Changing a minibinder against a DinB superfamily protein

The target is a DinB superfamily protein from Actinomycetota.

Target sequence: MTWITPEPPNDGLAPDTGDIRLILQGYLDHYRLTLLRICAGLNAEQLALRPVAPSTLSLLGLVRHMTNVERTWFRIRAAGEDVAPLFTTTDEDFDDLDTASAQQAISDLPAEWARCDAAVKNLPLDHIVDVRGQEVSLASIYIHLIEEWARHAGHADLIRQSIDGVTGR

Starting binder sequence: MDEDELREAAERLVAFIRKNAEHSDLDDSEEADLEIIADLLESAFDNGYAKNPTSYLEYYLRLFGFDEDQIESLFERFAESR

Co-folded model of the target and the binder:
């Protein structure tokens, strides 16, 4: 395998001011790209490493996990799209790794971002959905996604450092 | 580049990518990937974090597995279309 995860551009940050929806999107996009930046320079075998025993976390697993989290919250729950989740059993995203398809898993992540953004584009932030008997707003979903992305970016930082010593991504 | 100039450049690039996906020598998988990349570029400009039209295009093409010859050919055709 000669494919190496490419480096995302460093053009700058989304605006920190103005409309709250733009600010939420900016933080979401920042963390979305952060995971790909943490993956940059690694090959498929390195992406699948689980270097923090006894944890089964890997960068490839986090990519697969967050692809499914985005799909579940934005497309299925917020927009009500009739699509299936990518994984249905606990830890399937981390346990069923295939290095032969790592490039596809990496490209599937931003492809899902595009579908998620399109799915909620015309919903207002106060749009309400029912999630297992609890009312949840689209604003709350954005905050939940930012929170989960940030938490997993922290995991990814330590995993990357454990693979090859790279930090500060 | 000011905000209006960036928006116009981005719109031309996205339109070119979508048209190229429909009428190119690419296989079906590559055509589908270009449609996704066009959507990603559009979103990146709309959401304000892309400040250079070509840097994110180059990135996504590499991320999706396009090789350097394919990338160069695409940019040459874009330059000719303007």
């Amino acid at each position: 395998m000669t494919w190496i995860t490419p480096e995302p551009p460093n053009d700058g940050l989304a605006p920190d001011t103005g409309d709250i929806r733009l600010i939420l999107q900016g933080y979401l996009d920042h963390y979305r790209l952060t995971l790909l930046r943490i993956c940059a320079g690694l090959n498929a075998e390195q992406l699948a490493l689980r270097p923090v025993a006894p944890s089964t976390l890997s960068l490839l697993g986090l990519v697969r996990h967050m692809t499914n989290v985005e799909r579940t919250w934005f497309r299925i729950r917020a927009a009500g799209e009739d699509v299936a989740p990518l994984f249905t059993t606990t830890d399937e995203d981390f346990d069923d790794l295939d290095t032969a398809s790592a490039q596809q898993a990496i490209s599937d992540l931003p492809a899902e971002w595009a579908r998620c953004d399109a799915a909620v584009k015309n919903l207002p932030l106060d749009h309400i959905v029912d999630v297992r008997g609890q009312e949840v707003s689209l604003a709350s979903i954005y905050i939940h996604l930012i929170e989960e992305w940030a938490r997993h970016a922290g995991h990814a930082d330590l995993i990357r450092q454990s693979i090859d010593g790279v930090t500060g991504r | 580049m000011d905000e209006d100039e960036l928006r116009e450049a981005a719109e031309r690039l996205v339109a070119f990518i979508r048209k190229n996906a429909e009428h190119s020598d690419l296989d079906d998988s590559e055509e589908a990937d270009l449609e996704i990349i066009a959507d990603l570029l559009e979103s990146a400009f709309d959401n304000g974090y892309a400040k250079n039209p070509t840097s994110y295009l180059e990135y996504y093409l590499r991320l999706f597995g396009f090789d350097e010859d394919q990338i160069e050919s695409l940019f040459e055709r874009f330059a000719e279309s303007r």

All structures and binding changes here are computed predictions, not experimental observations.

Round 1 tries Tyr56Gln/Arg62Lys/Gly65Lys on the starting binder: a predicted impairment. Tyr56 lies against the target's Pro9, Asp11 and Leu33, whereas glutamine only grazes Pro9. Lys62 stays on target Pro6 but drops the backbone hydrogen bond to Trp3, and Lys65 gains a hydrogen bond to target Gln104. Losing the ring's nonpolar surface may outweigh that gain, though no change is isolated.

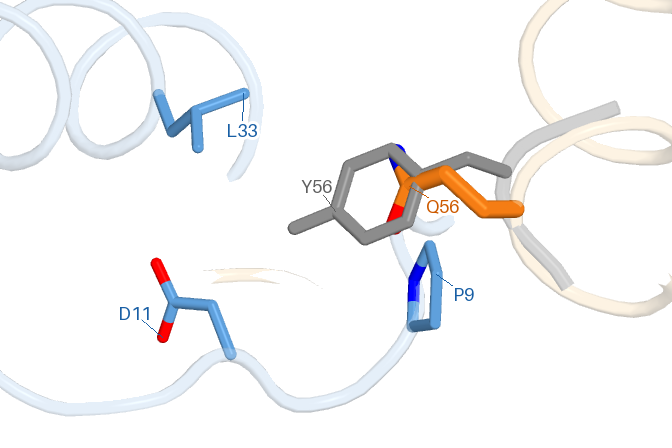
Tyr56Gln beside target Pro9, Asp11 and Leu33, with the old side chain gray, the new one orange and target residues blue. Here and below, any dashes link polar atoms that lie close in one sampled model; the description keeps to bonds found in a majority of the models.

In round 2, under Asp39Ser/Asn47Leu/Leu63Phe, predicted affinity moves sharply downward. Ser39 has no lasting contact, and Leu47 trades a hydrogen bond to target Asp29 for packing on Leu22. Phe63 keeps leucine's packing on target Pro6, Ile106 and Pro110 and adds Leu36 and Ser107. The ring may crowd this site, but the contacts do not settle the cause.

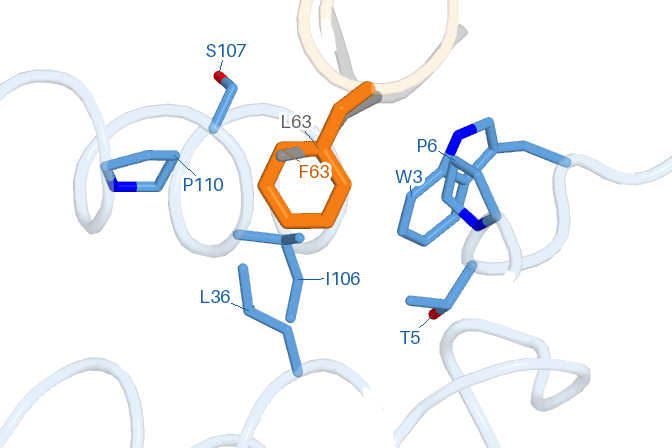
Leu63Phe among target Pro6, Leu36, Ile106, Ser107 and Pro110.

The predicted outcome of Asn52Tyr, in round 3, is no real change in binding. Both side chains merely brush target Asp11 from a binder loop, so the ring seems to find nothing to cover. The starting design stays.

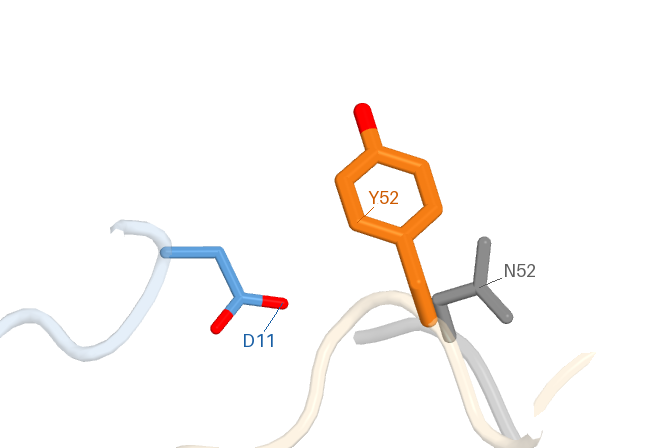
Asn52Tyr near target Asp11.

After Tyr56Trp/Tyr59Trp/Leu63Ala in round 4, the binder is expected to bind much more loosely. Both tryptophans keep the tyrosines' packing and add hydrogen bonds, Trp56 to target Asp11 and Trp59 to the backbone of Pro6. Ala63, however, hardly reaches target Pro6 and Ile106. A gap left by the leucine could explain the loss, as could the bulkier rings.

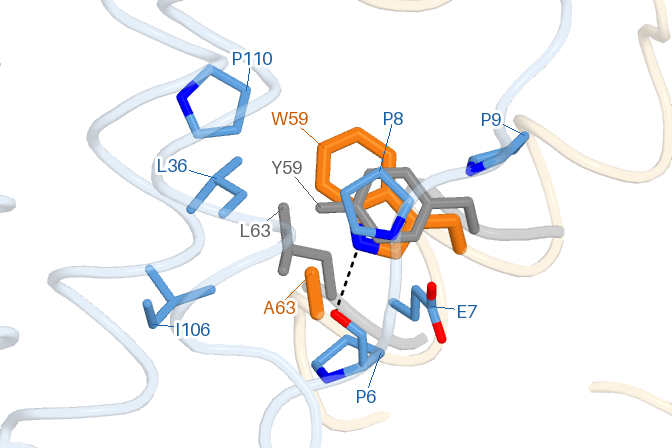
Tyr59Trp and Leu63Ala with target Pro6 to Pro9, Leu36, Ile106 and Pro110.

Round 5 evaluates Tyr59Ile, and the result is predicted to bind far more loosely than the best design so far. On the binder's third helix, Tyr59 lies along the target loop from Pro6 to Pro9, while isoleucine reaches only Pro8 and Pro9. Aromatic faces stack well on prolines, and a short branched chain probably cannot span this stretch.

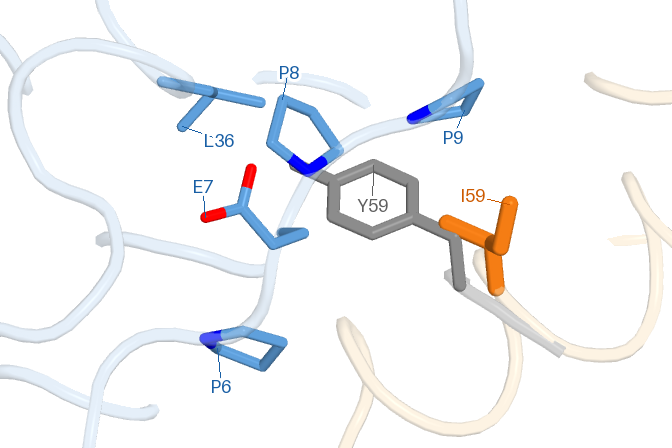
Tyr59Ile with target Pro6 to Pro9 and Leu36.

Round 6 tries Leu63Val: a predicted improvement. Valine keeps target Pro6 and Ile106 and exchanges Pro110 for Ser107, while the binder's Phe64 gains target Ala111. Backbone hydrogen bonds to target Gln103 and Trp3 disappear. A slightly smaller side chain may let the helix settle better, with alanine perhaps too small and phenylalanine too large. Val63 is carried forward in what is now the best design so far.

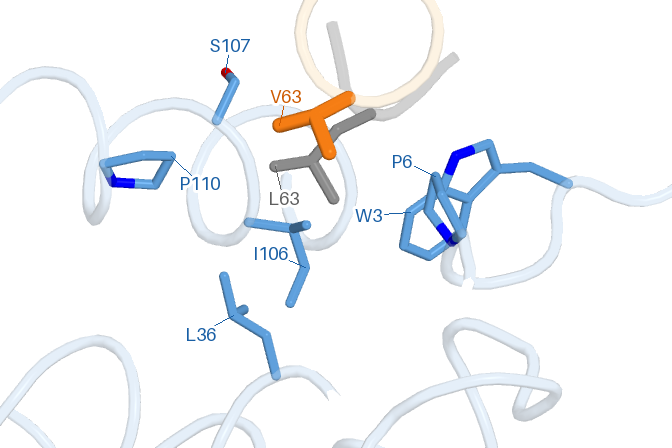
Leu63Val among target Pro6, Ile106, Ser107 and Pro110.

In round 7, under Ile36Arg/Tyr59Met/Tyr60Trp, predicted affinity falls steeply. The complex cannot be modelled reliably, so the new contacts are unknown. The changes put a charge where isoleucine met target Ala111, remove the ring along the proline loop and enlarge the one on target Pro110. Any of these could be responsible.

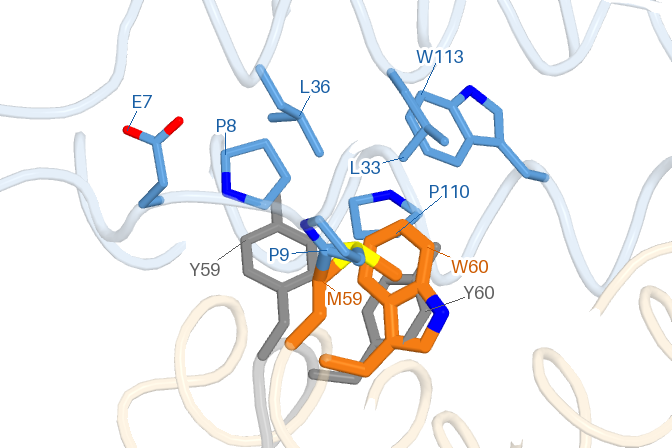
Tyr59Met and Tyr60Trp with target Pro8, Pro9, Leu33, Pro110 and Trp113.

The predicted outcome of Phe64Trp, in round 8, is a loss of binding. Tryptophan covers the same target residues as phenylalanine, Ser107, Pro110 and Ala111, so the contacts do not explain the result. The larger ring may fit this helix surface less comfortably.

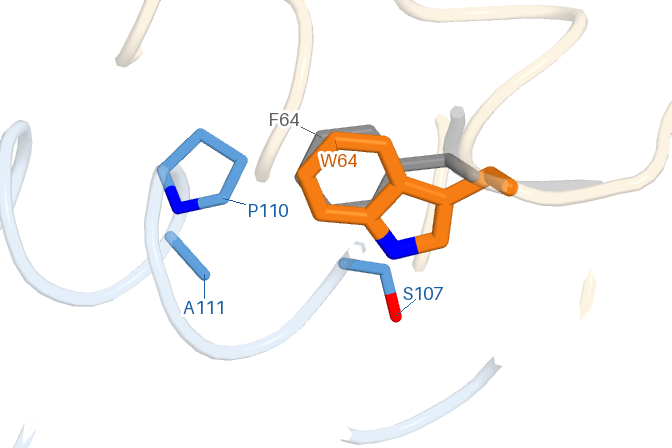
Phe64Trp against target Ser107, Pro110 and Ala111.

After Asn47Tyr/Tyr49Arg/Tyr56Phe in round 9, the binder is expected to bind as before. Tyr47 gives up the hydrogen bond to target Asp29 and rests on Leu22 and Gln25. Arg49 exchanges packing on target Asp29 and Leu33 for a salt bridge with Asp11, and Phe56 packs as tyrosine did. The trades may cancel, and none is kept.

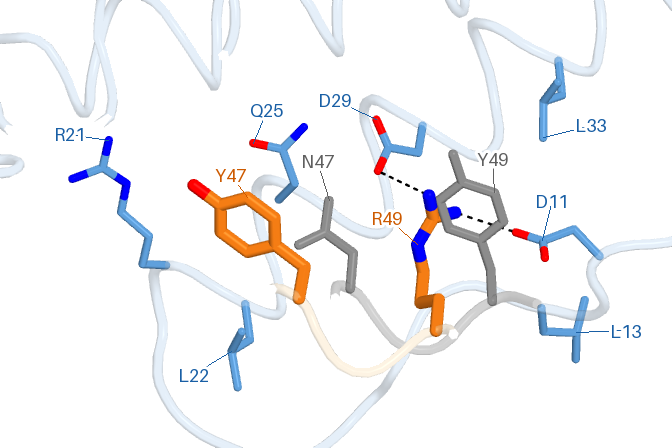
Tyr49Arg and Asn47Tyr with target Asp11, Leu22, Gln25, Asp29 and Leu33.

Round 10 evaluates Leu40Phe/Asp46Glu/Gly48Ala, giving a binder predicted to be much looser than the best design so far. On the second helix, Phe40 shifts from target Pro110 to Trp113 while keeping Ala114. Glu46 gains a salt bridge with target Lys121, and Ala48 makes no stable contact. The ring may be too bulky, or the loop may need glycine's flexibility.

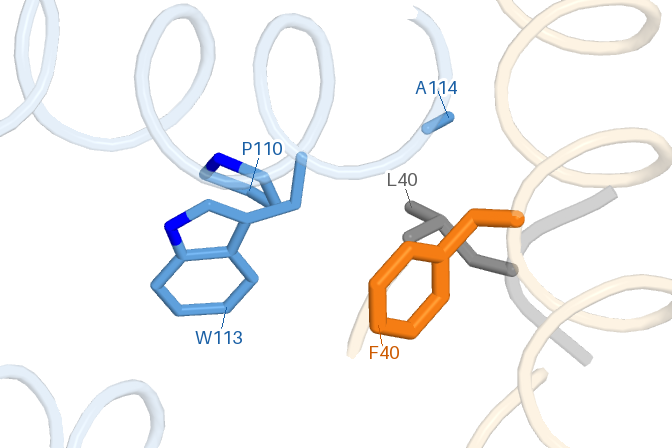
Leu40Phe beside target Pro110, Trp113 and Ala114.

Round 11 tries Lys51Arg/Tyr59Leu/Gly65Val: a severe predicted impairment. Arg51 loses lysine's backbone hydrogen bond to target Asp11, Leu59 loses target Glu7 while keeping the prolines, and Val65 picks up target Gln103. The result agrees with a need for a ring at 59, although the other changes may contribute.

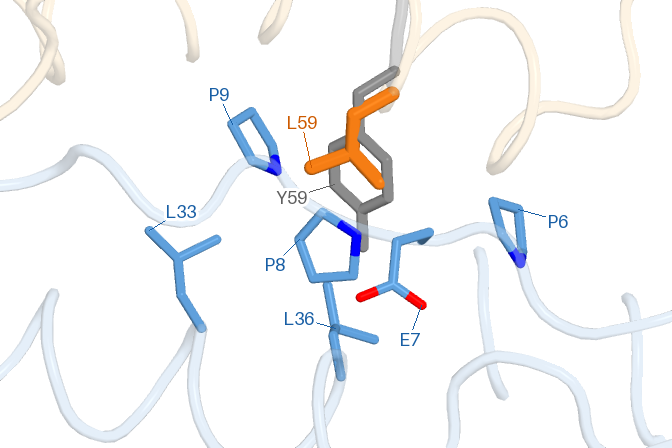
Tyr59Leu with target Pro6 to Pro9, Leu33 and Leu36.

In round 12, under Asn47Tyr/Ala50Val/Tyr59Phe, predicted affinity barely moves, and the changes are set aside. Tyr47 again trades target Asp29 for Leu22, and Val50 loses alanine's faint touch on target Asp11. Phe59 covers the target from Pro6 to Pro9 and adds Leu36, apparently standing in for tyrosine.

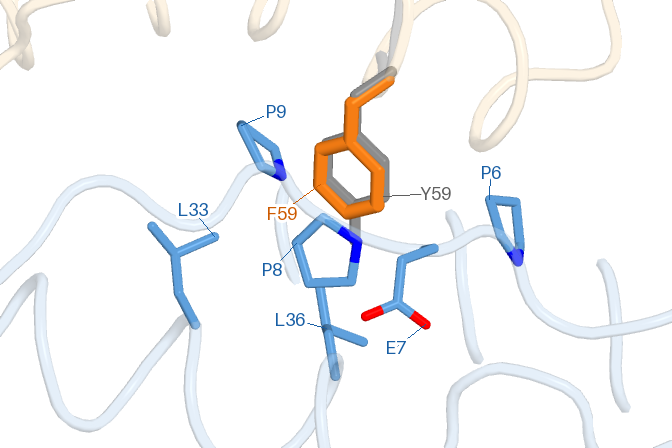
Tyr59Phe with target Pro6 to Pro9, Leu33 and Leu36.

The predicted outcome of Tyr59Phe alone, in round 13, is essentially unchanged binding. The ring again spans the target's proline loop and reaches Leu36. Set against Tyr59Ile, this suggests that the flat ring matters and the hydroxyl adds little. Tyr59 stays.

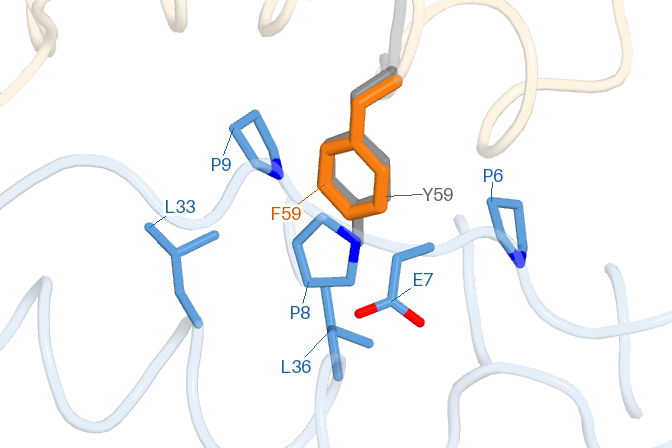
Tyr59Phe beside target Pro6 to Pro9, Leu33 and Leu36.

After Leu40Phe/Ser55Gly/Tyr60Ile in round 14, the binder is predicted to bind more loosely. Phe40 gains target Trp113, this time at the expense of Ala114. Gly55 loses serine's hydrogen bond to target Asp11 and most of its contact with Pro9, while Ile60 still meets target Pro110. Both designs with Phe40 fare poorly, but glycine could also destabilize the third helix.

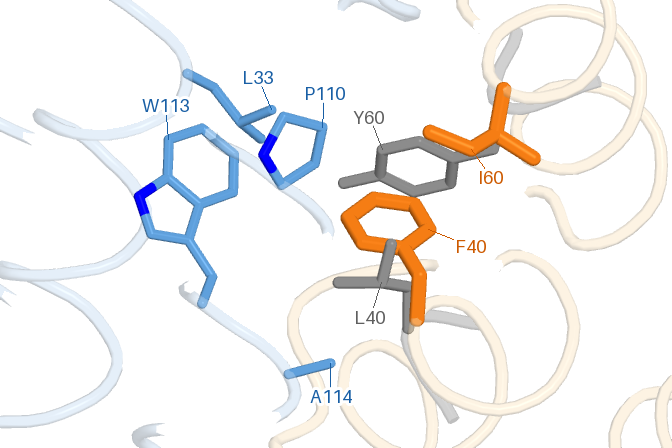
Leu40Phe and Tyr60Ile with target Leu33, Pro110, Trp113 and Ala114.

Round 15 evaluates Tyr49Ser, which is predicted to bind about as tightly as the best design so far and is not kept. Serine loses target Leu33 but hydrogen bonds to Asp29, as the binder's Asn47 stops doing so. This loop position does not appear to need a ring.

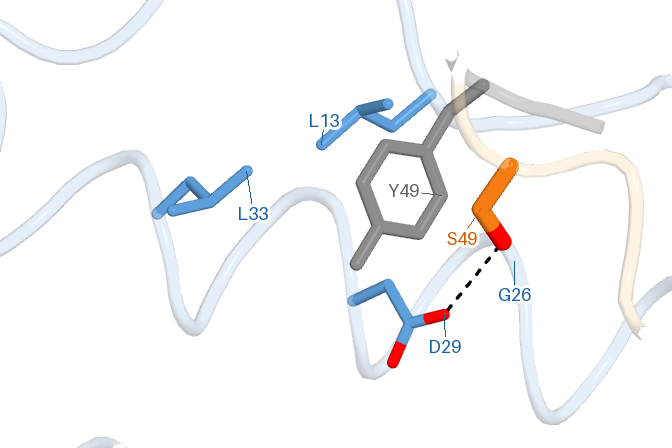
Tyr49Ser near target Leu13, Gly26, Asp29 and Leu33.

Round 16 tries Tyr49Arg/Ala50Pro/Tyr56Phe: predicted to be a wash, so none is carried forward. Arg49 again leaves target Asp29 and Leu33 to pair with Asp11, and Pro50 skims that residue as alanine did. Phe56 preserves tyrosine's packing. The salt bridge may only repay what is lost, including the hydrogen bond from binder Asn47 to target Asp29.

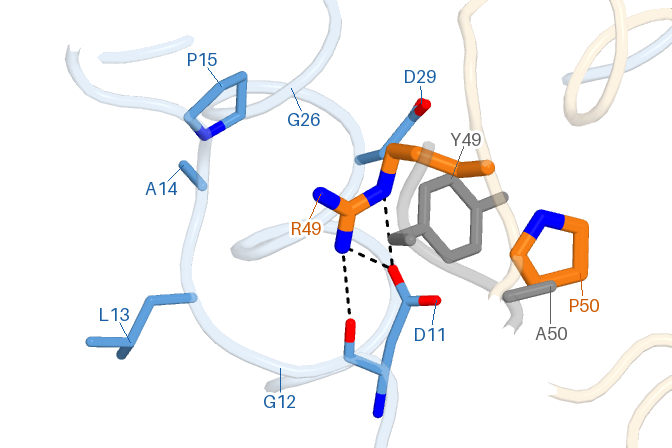
Tyr49Arg and Ala50Pro with target Asp11, Leu13, Pro15 and Asp29.

In round 17, under Ala44Arg/Asn47Tyr/Tyr49Arg, predicted affinity moves upward. Ala44 had no regular partner, but arginine reaches target Asp11. Arg49 now forms salt bridges with both target Asp11 and Asp29, and Tyr47 lies on target Leu22 and Gln25. Unlike round 9, this design has Arg44 and retains Tyr56, which hydrogen bonds to target Asp11. Better pairing with the acidic patch is a plausible cause, though no single change can take the credit. All three are kept.

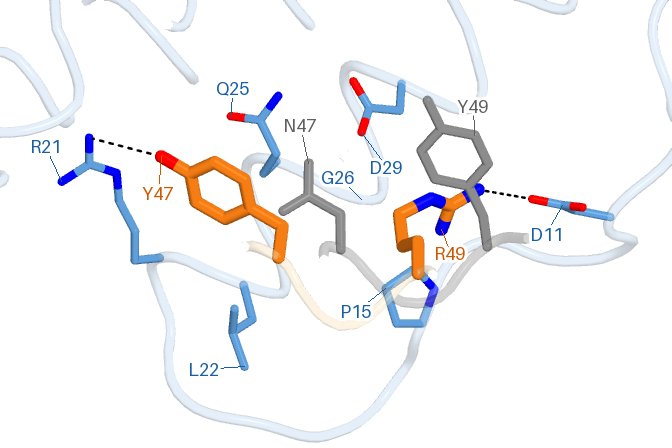
Tyr49Arg and Asn47Tyr with target Asp11, Leu22, Gln25 and Asp29.

The best design overall carries Ala44Arg/Asn47Tyr/Tyr49Arg/Leu63Val. Its interface is modelled with confidence, and it is predicted to bind more tightly than the start.

Final binder sequence: MDEDELREAAERLVAFIRKNAEHSDLDDSEEADLEIIADLLESRFDYGRAKNPTSYLEYYLRVFGFDEDQIESLFERFAESR

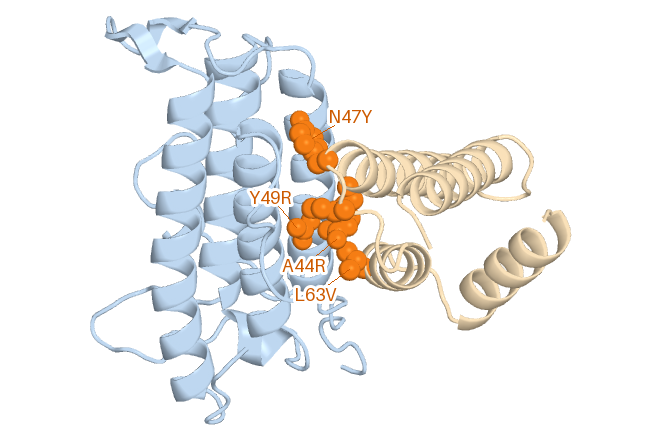
The final complex, with the target pale blue, the binder pale orange and side chains that differ from the start as orange spheres.

The predictions favor a binder that covers the target's proline loop with rings. Binder position 59 needs tyrosine or phenylalanine along target Pro6 to Pro9, and position 56 appears to suit the same pair against Pro9 and Leu33. On the target helix from Ile106 to Ala114, they favor closely fitted hydrophobic side chains: valine at binder position 63 and phenylalanine at 64, alongside the unchanged Ile36, Leu40 and Tyr60.

Around this core, the favored design offers Arg44 and Arg49 to target Asp11 and Asp29, with Tyr47 over target Leu22 and Gln25, a combination supported only as a set. Binder Ser43 and Asp46 meet target Asp117 and Lys121.

The predictions argue against replacing the ring at 59 with an aliphatic chain and against tryptophan at 64. Less firmly, since other changes came with them, they disfavor glutamine at 56, phenylalanine at 40, and alanine or phenylalanine at 63. A larger side chain that touches more of this target is not necessarily predicted to bind it better.